# Redesigning a minibinder for a cupin barrel protein

A glutamate stood out from a helix near the end of the target's chain, an acidic spot in a site shared between that helix and nearby loops. The target was a cupin 2 conserved barrel domain-containing protein from Bacteroidota, possibly just one domain of it, and its partner was a helical minibinder of 87 residues.

Target sequence: MIETYYHDKEGYNPFLIREGWQVAQLNHVAKHGLADIDQIEVHRATDEVFILFKGEAVLIAAKPDDKDVHFECVKMKPGVTYNIPAGTWHNIAMDPEVEIIIVEKSDTHKQDCAYLDLTPLQRNRLYAIIEDVLK

Starting binder: GYKSREEAKEALKKQKNEVMRIGARLKRLIYAYNDVLEILIAEGGGNPDQKALQALLAKRKKAVGAQAKKLKAETKDYNANVAAFNQ

Structure prediction before any mutation:
């Protein structure tokens, strides 16, 4: 028997959860807009796989240190599998029509998320890099 | 008919998304401009990269201006199309 899943609302929906793994769909929401990233996050116990279906999205990897944040960004290509290894700070910026599939370990690691707010200077630097990869 | 109205709604949705994309890029270009400006303010005139940074700042200022004009024009066109659809 074949099961089907699709998320047609904004935001994140982990619509398929199994022992040890889950699949979610992330659609555009204001906090993930291409100009609206002001935070990075990290999962220490799971890799996070991102697959873009349509639209334009930028996957952001970050390395914070004592005084600064180093960013690496990629303009995602539809159908390409991107993996963010466990312990890598990241975020994703997306246009309004974007749909993304996320694969990661299931909720058995519930407290596995930390957040860091970007300062205005770090945000400005992030967006200089994002413009370079989108041109 | 139904197809015609549904096609018009889909076209307006695509146009709205494009206007949002243009606006988001304007914000990103402003952030990128501010990134260079803050480097120039912090480092002053003795920086060996001063000329290159000033040239980059001017380029980014032009890009901001051009994108702002584009946003204004595309927003006006979208608003006109919404008004026509609602008649």
């Amino acid at each position: 028997m074949i099961e089907t899943y699709y998320h047609d609302k904004e935001g994140y929906n982990p619509f398929l959860i199994r022992e040890g793994w889950q699949v979610a769909q992330l659609n555009h929401v204001a906090k993930h807009g291409l100009a609206d990233i002001d935070q990075i996050e990290v999962h220490r116990a799971t890799d996070e796989v991102f697959i873009l279906f349509k639209g334009e999205a930028v996957l952001i990897a970050a390395k914070p240190d004592d005084k600064d944040v180093h960013f690496e960004c990629v303009k995602m290509k539809p159908g390409v599998t991107y993996n963010i290894p466990a312990g890598t700070w990241h975020n994703i910026a997306m246009d309004p029509e974007v749909e993304i599939i996320i694969v990661e370990k299931s909720d058995t690691h519930k407290q596995d998320c930390a957040y860091l707010d970007l300062t205005p200077l770090q945000r400005n630097r992030l967006y200089a890099i994002i413009e370079d990869v989108l041109k | 008919g139904y197809k015609s109205r549904e096609e018009a709604k889909e076209a307006l949705k695509k146009q709205k998304n494009e206007v949002m994309r243009i606006g988001a890029r304007l914000k990103r270009l402003i952030y990128a401009y501010n990134d260079v400006l803050e480097i120039l303010i912090a480092e002053g005139g003795g920086n060996p990269d001063q000329k290159a940074l000033q040239a980059l700042l001017a380029k980014r200022k032009k890009a901001v201006g051009a994108q702002a004009k584009k946003l204004k024009a595309e927003t006006k066109d979208y608003n006109a199309n919404v008004a026509a659809f609602n008649q």

Every structure and binding effect here, however plausible, was computed rather than measured.

That glutamate was the target's Glu131, and in the starting model it formed salt bridges with the binder's Arg25 and Arg28. The binder's first helix also lay against the target's Leu121, Arg123, Asn124, Arg125, Tyr127 and Ala128. It reached the loops too, meeting the target's Leu34, Ala35 and Asp36 in one and Asp95, Pro96 and Glu97 in another.

At each step, a script made one or more replacements in the running best, which at first was the starting design. All replacements were in the binder's first helix unless noted.

Step 1. The variant with A32F and D35W was predicted to bind far more weakly than the running best. The binder's Ala32 had rested against the target's Ala128, and its Asp35 against Asn124, Arg125 and Ala128. The variant could not be placed reliably on the target, so its new contacts were unknown. A phenyl ring may have been too much for a spot where two alanines met, but the tryptophan could also have contributed.

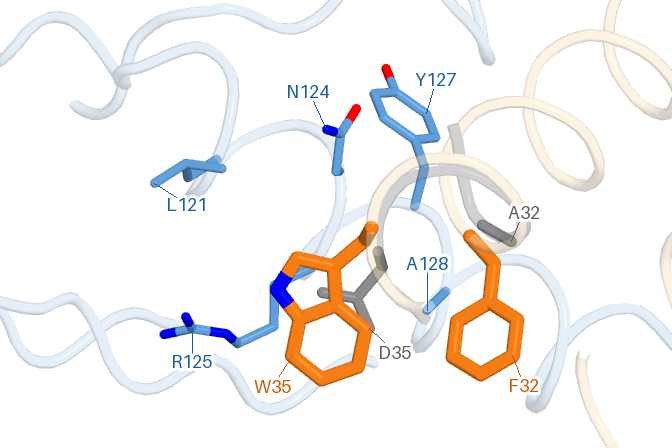
A32F and D35W laid onto the earlier pose near the target's Asn124, Arg125 and Ala128, with old side chains gray, new ones orange and target residues blue. The close-ups each come from a single predicted structure, whose polar contacts are dashed; the text follows the consensus of the predictions, so the two can differ.

Step 2. Once R28W and E38I were introduced, the modelled interaction weakened sharply. The binder's Arg28 had lain along the target's Leu34, Ala35 and Tyr127 while pairing with Glu131, and its Glu38 had leaned on Leu121. No dependable complex emerged. Tryptophan offers a broad nonpolar face but cannot form a salt bridge, a plausible cost that could not be separated from the isoleucine's effect.

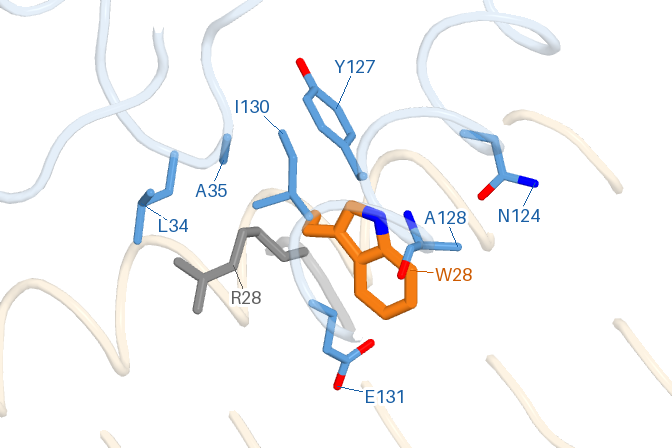
R28W among the target's Leu34, Ala35, Tyr127 and Glu131.

Step 3. Introducing A32T, D35S and E38S greatly decreased the predicted affinity. These three binder positions had followed the target helix from Ala128 back to Leu121, and the variant's placement was now uncertain. Threonine added a branch beside the target's Ala128, while the serines shortened two side chains. All three new residues also favor helices less than those they replaced, so several causes were possible.

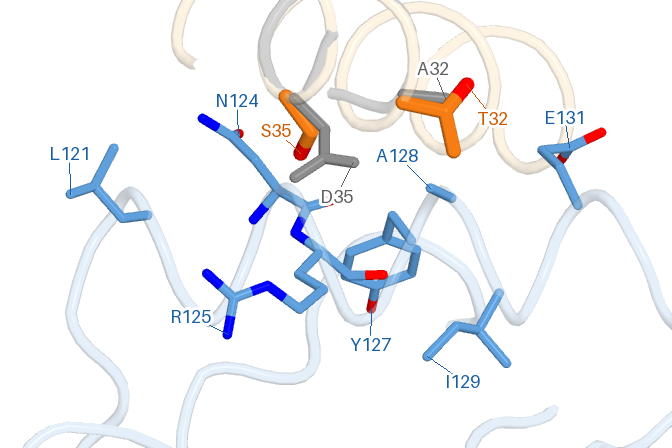
A32T and D35S on the earlier pose, beside the target's Asn124, Arg125 and Ala128.

Step 4. The binder bearing R25A fell far short of the running best in predicted binding. Its Arg25 had formed a salt bridge with the target's Glu131, and with alanine there the model found no convincing arrangement. As this replacement came alone, it suggested that the long, positive side chain mattered even with Arg28 available to the same glutamate.

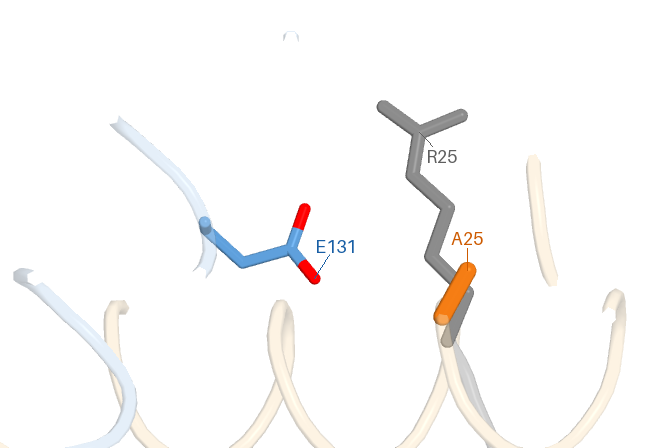
R25A on the earlier pose, with the target's Glu131.

Step 5. With K27Q and A32V, the complex was expected to be much less stable. The binder's Lys27 had touched the target's Ala35 and paired with Asp36, while Ala32 sat against Ala128. The variant's position was unresolved. Glutamine gave up the charge that suited the acidic loop, and valine may have crowded the target helix, so either could have been responsible.

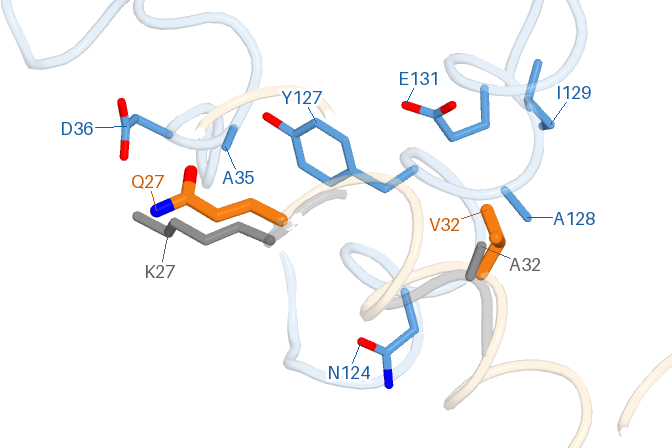
K27Q and A32V on the earlier pose, near the target's Ala35, Asp36 and Ala128.

Step 6. Together, N17K, M20V and R25N were predicted to hinder binding severely. The binder's Asn17 had grazed the target's Pro96 and Glu97, Met20 had rested on Pro96, and Arg25 had paired with Glu131. No trustworthy model showed whether the new lysine reached Glu97. Losing Arg25 might have been enough, given step 4, though the shorter valine may also have lost its hold on the proline.

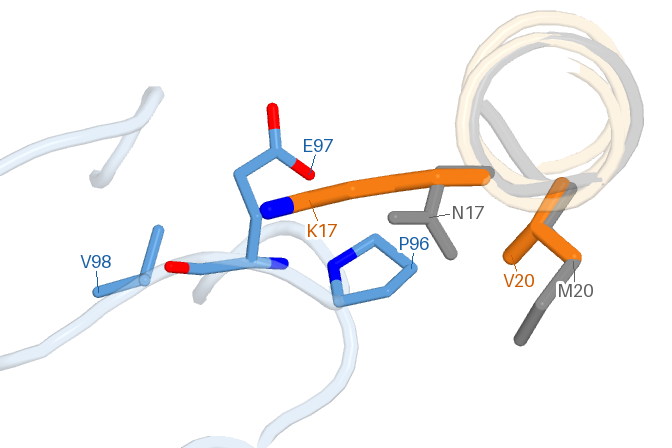
N17K and M20V on the earlier pose, beside the target's Pro96 and Glu97.

Step 7. The R28V variant was expected to bind far more weakly than the running best. Valine could offer neither the reach that had brought the binder's Arg28 against the target's Leu34, Ala35 and Tyr127, nor the charge that paired with Glu131. The complex became ill-defined. This time the loss belonged to position 28 alone, although length and charge had gone together.

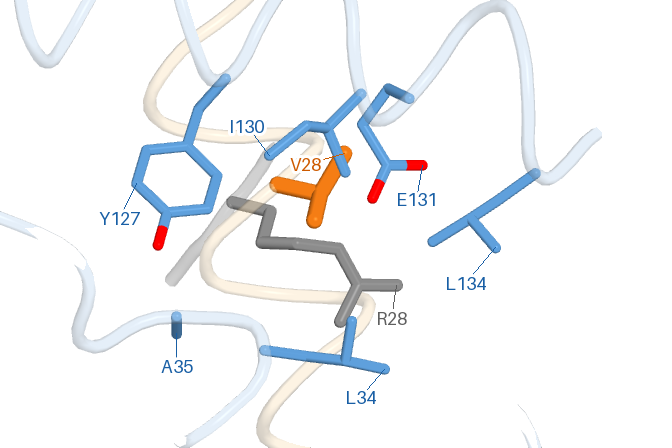
R28V on the earlier pose, facing the target's Leu34, Tyr127 and Glu131.

Step 8. Once R60I was introduced in the binder's second helix, the computed interaction became much weaker. Arg60 had only brushed the target's Ala128 and Asp132, yet the variant had no reliable fit. Such light contact did not explain so large a loss. The arginine may have supplied useful positive charge near the acidic end of the target helix, or supported the binder's own fold.

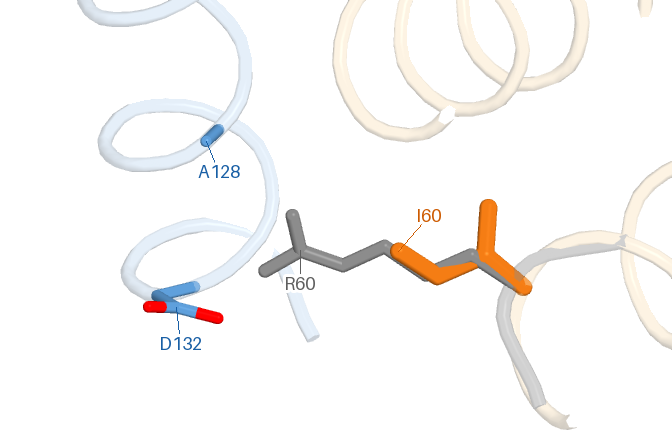
R60I on the earlier pose, near the target's Ala128 and Asp132.

Step 9. Introducing A24S and E38N increased the predicted affinity. The binder's Ala24 had skimmed the target's Ala35, and serine now skimmed Leu34 as well. Asn38 lay against the target's Leu121, as the glutamate had. These small differences hardly accounted for the gain. Removing a negative charge or adding a hydroxyl near the loop might have helped, but neither was tested alone. Both replacements were carried forward in the new running best.

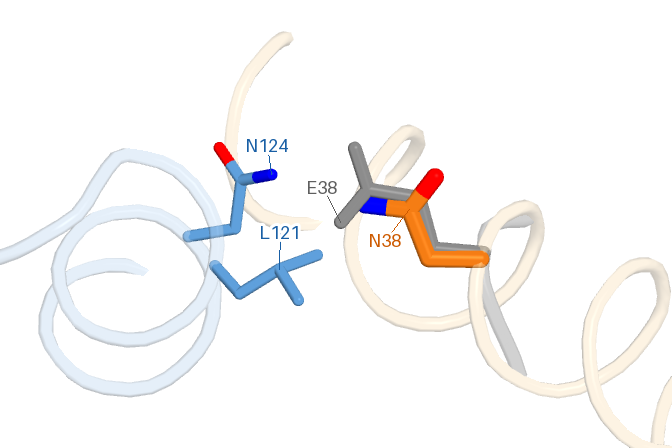
E38N beside the target's Leu121 and Asn124.

Step 10. The binder bearing A32M and N38S was predicted to underperform the running best by a wide margin. Its Ala32 had met the target's Ala128 and its Asn38 had met Leu121, but the variant could not be positioned with any certainty. Methionine is flexible, yet it may still have needed more room than the gap between the helices allowed. This step alone could not clear the serine.

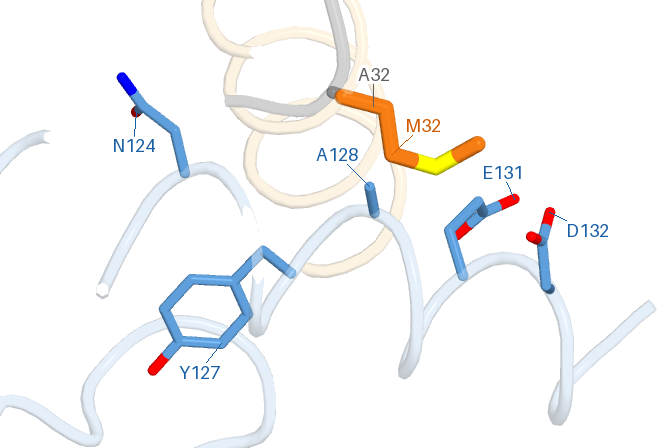
A32M on the earlier pose, near the target's Tyr127, Ala128 and Glu131.

Step 11. With N17I, R28A and I39F, the modelled complex was far less stable. In the running best, the binder's Asn17 lay on the target's Pro96, Arg28 spanned Leu34, Ala35, Tyr127 and Glu131, and Ile39 had no lasting target contact. No clear binding geometry remained. Stripping Arg28 down to a methyl group was the likeliest cause in light of step 7, though the other replacements may have added to it.

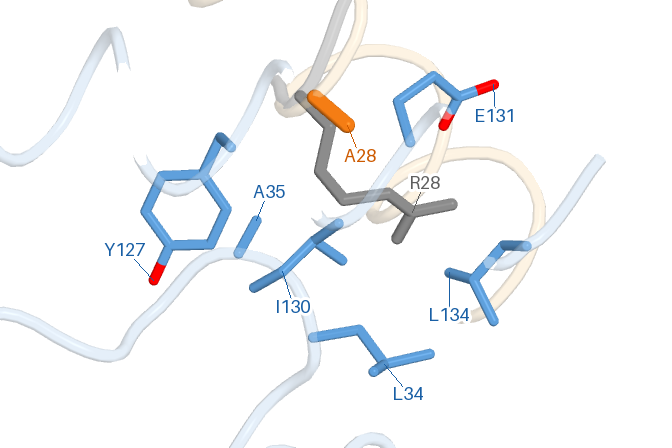
R28A on the earlier pose, opposite the target's Leu34, Tyr127 and Glu131.

Step 12. For this binder, N38S was predicted to be roughly binding-neutral. Asparagine had sat against the target's Leu121, whereas the shorter serine only grazed Leu121 and Asn124. Close contact here was apparently dispensable, which pointed to A32M as the source of the loss in step 10. The running best kept Asn38.

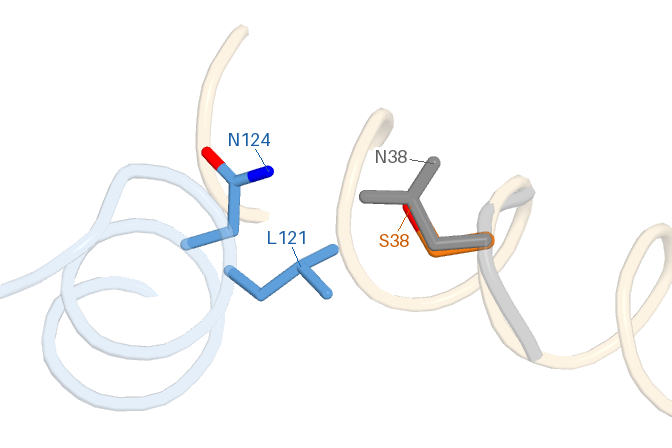
N38S beside the target's Leu121 and Asn124.

Step 13. The R25Q variant was predicted to bind much more weakly than the running best. The binder's Arg25 had still been paired with the target's Glu131, and glutamine left the complex poorly determined. Glutamine can form hydrogen bonds, but it is shorter and uncharged. Alongside the alanine and asparagine variants, this suggested that polarity could not substitute for arginine's charge and reach.

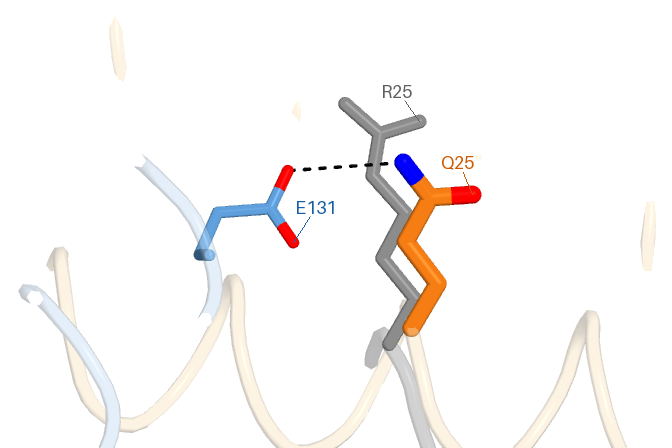
R25Q with the target's Glu131.

Step 14. Once N34L, N38F and R60I were introduced, the predicted interaction weakened greatly. The binder's Asn34 had brushed the target's Asn124, Asn38 had rested on Leu121, and Arg60, in the second helix, had brushed Ala128. The variant found no credible placement. R60I had already been costly alone in step 8, so this said little about nonpolar side chains at positions 34 and 38.

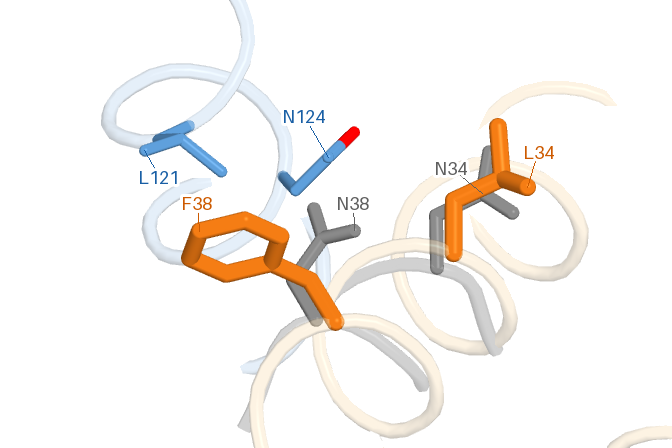
N34L and N38F on the earlier pose, near the target's Leu121 and Asn124.

Step 15. Introducing Y33F, D35Y and N38S raised the computed affinity. The binder's Asp35 had touched the target's Asn124, Arg125 and Ala128, with a salt bridge to Arg125. Tyrosine gave up that bridge but lay across Leu121, Asn124 and Arg125, where its ring could cover nonpolar side-chain surface. Ser38 just reached Leu121, and neither residue at position 33 held a target contact. Since N38S had been neutral alone, Tyr35 seemed the likeliest contributor, though it was never isolated. All three replacements entered the running best.

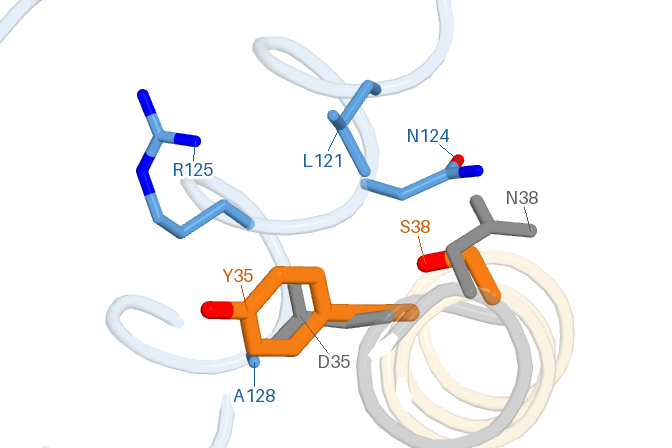
D35Y and N38S against the target's Leu121, Asn124, Arg125 and Ala128.

Step 16. The binder bearing V36R outperformed the running best in predicted binding. Neither valine nor arginine kept in contact with the target, so the contacts offered no explanation. Arginine favors helices more than valine does, and its charge might have suited the target's acidic residues from a distance. The replacement was carried forward.

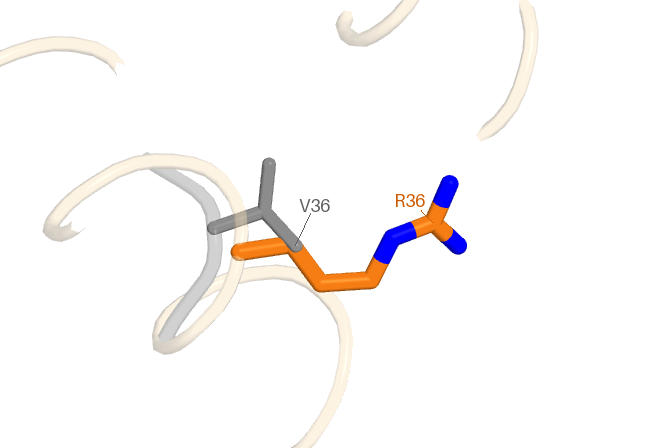
V36R, with no target residue close enough to be drawn.

Step 17. With R28Y and Y35F, the complex was expected to be much less stable. The binder's Arg28 had retained its contacts with the target's Leu34, Ala35, Tyr127 and Glu131, while Tyr35 covered Leu121, Asn124, Arg125 and Ala128. The new arrangement could not be established. Losing the arginine fitted every earlier result at position 28, leaving the value of Tyr35's hydroxyl unknown.

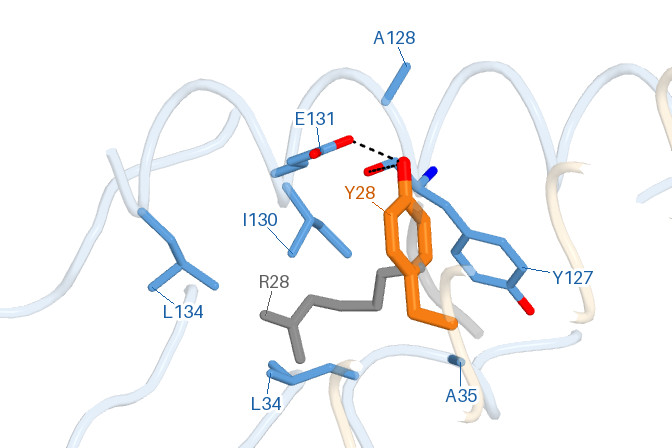
R28Y among the target's Leu34, Ala35, Tyr127 and Glu131.

The best design overall came from step 16 and differed from the start by A24S, Y33F, D35Y, V36R and E38S. It was predicted to bind far better than the starting design, with a confidently modelled interface.

Final binder: GYKSREEAKEALKKQKNEVMRIGSRLKRLIYAFNYRLSILIAEGGGNPDQKALQALLAKRKKAVGAQAKKLKAETKDYNANVAAFNQ

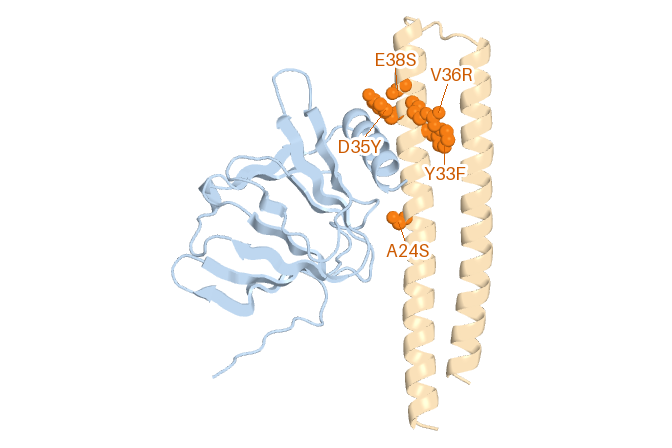
The final complex, with the target pale blue, the binder pale orange and side chains that differ from the start as orange spheres.

For this target, the predictions favored a helix carrying long, positive side chains toward the acidic residues. The binder's Arg28 was central, pairing with the target's Glu131 while lying against Leu34, Ala35 and Tyr127. Lys27 paired with the target's Asp36 and Arg21 with Glu97, though neither was changed alone. Arginine was also favored at binder positions 25, 36 and 60, although none was among the main contacts in the final model.

Around those charges, the models favored a close fit. The binder's Asn17 and Met20 rested on the target's Pro96. Its Tyr31, never varied, lay along Arg123, Asn124 and Tyr127, and its Tyr35 covered Leu121, Asn124, Arg125 and Ala128. Between these rings, position 32 appeared to need something as small as alanine, while position 38 accepted either asparagine or serine. The changes to avoid, on these predictions, were trading Arg25, Arg28 or Arg60 for an uncharged residue and enlarging Ala32 where it faced the target's Ala128.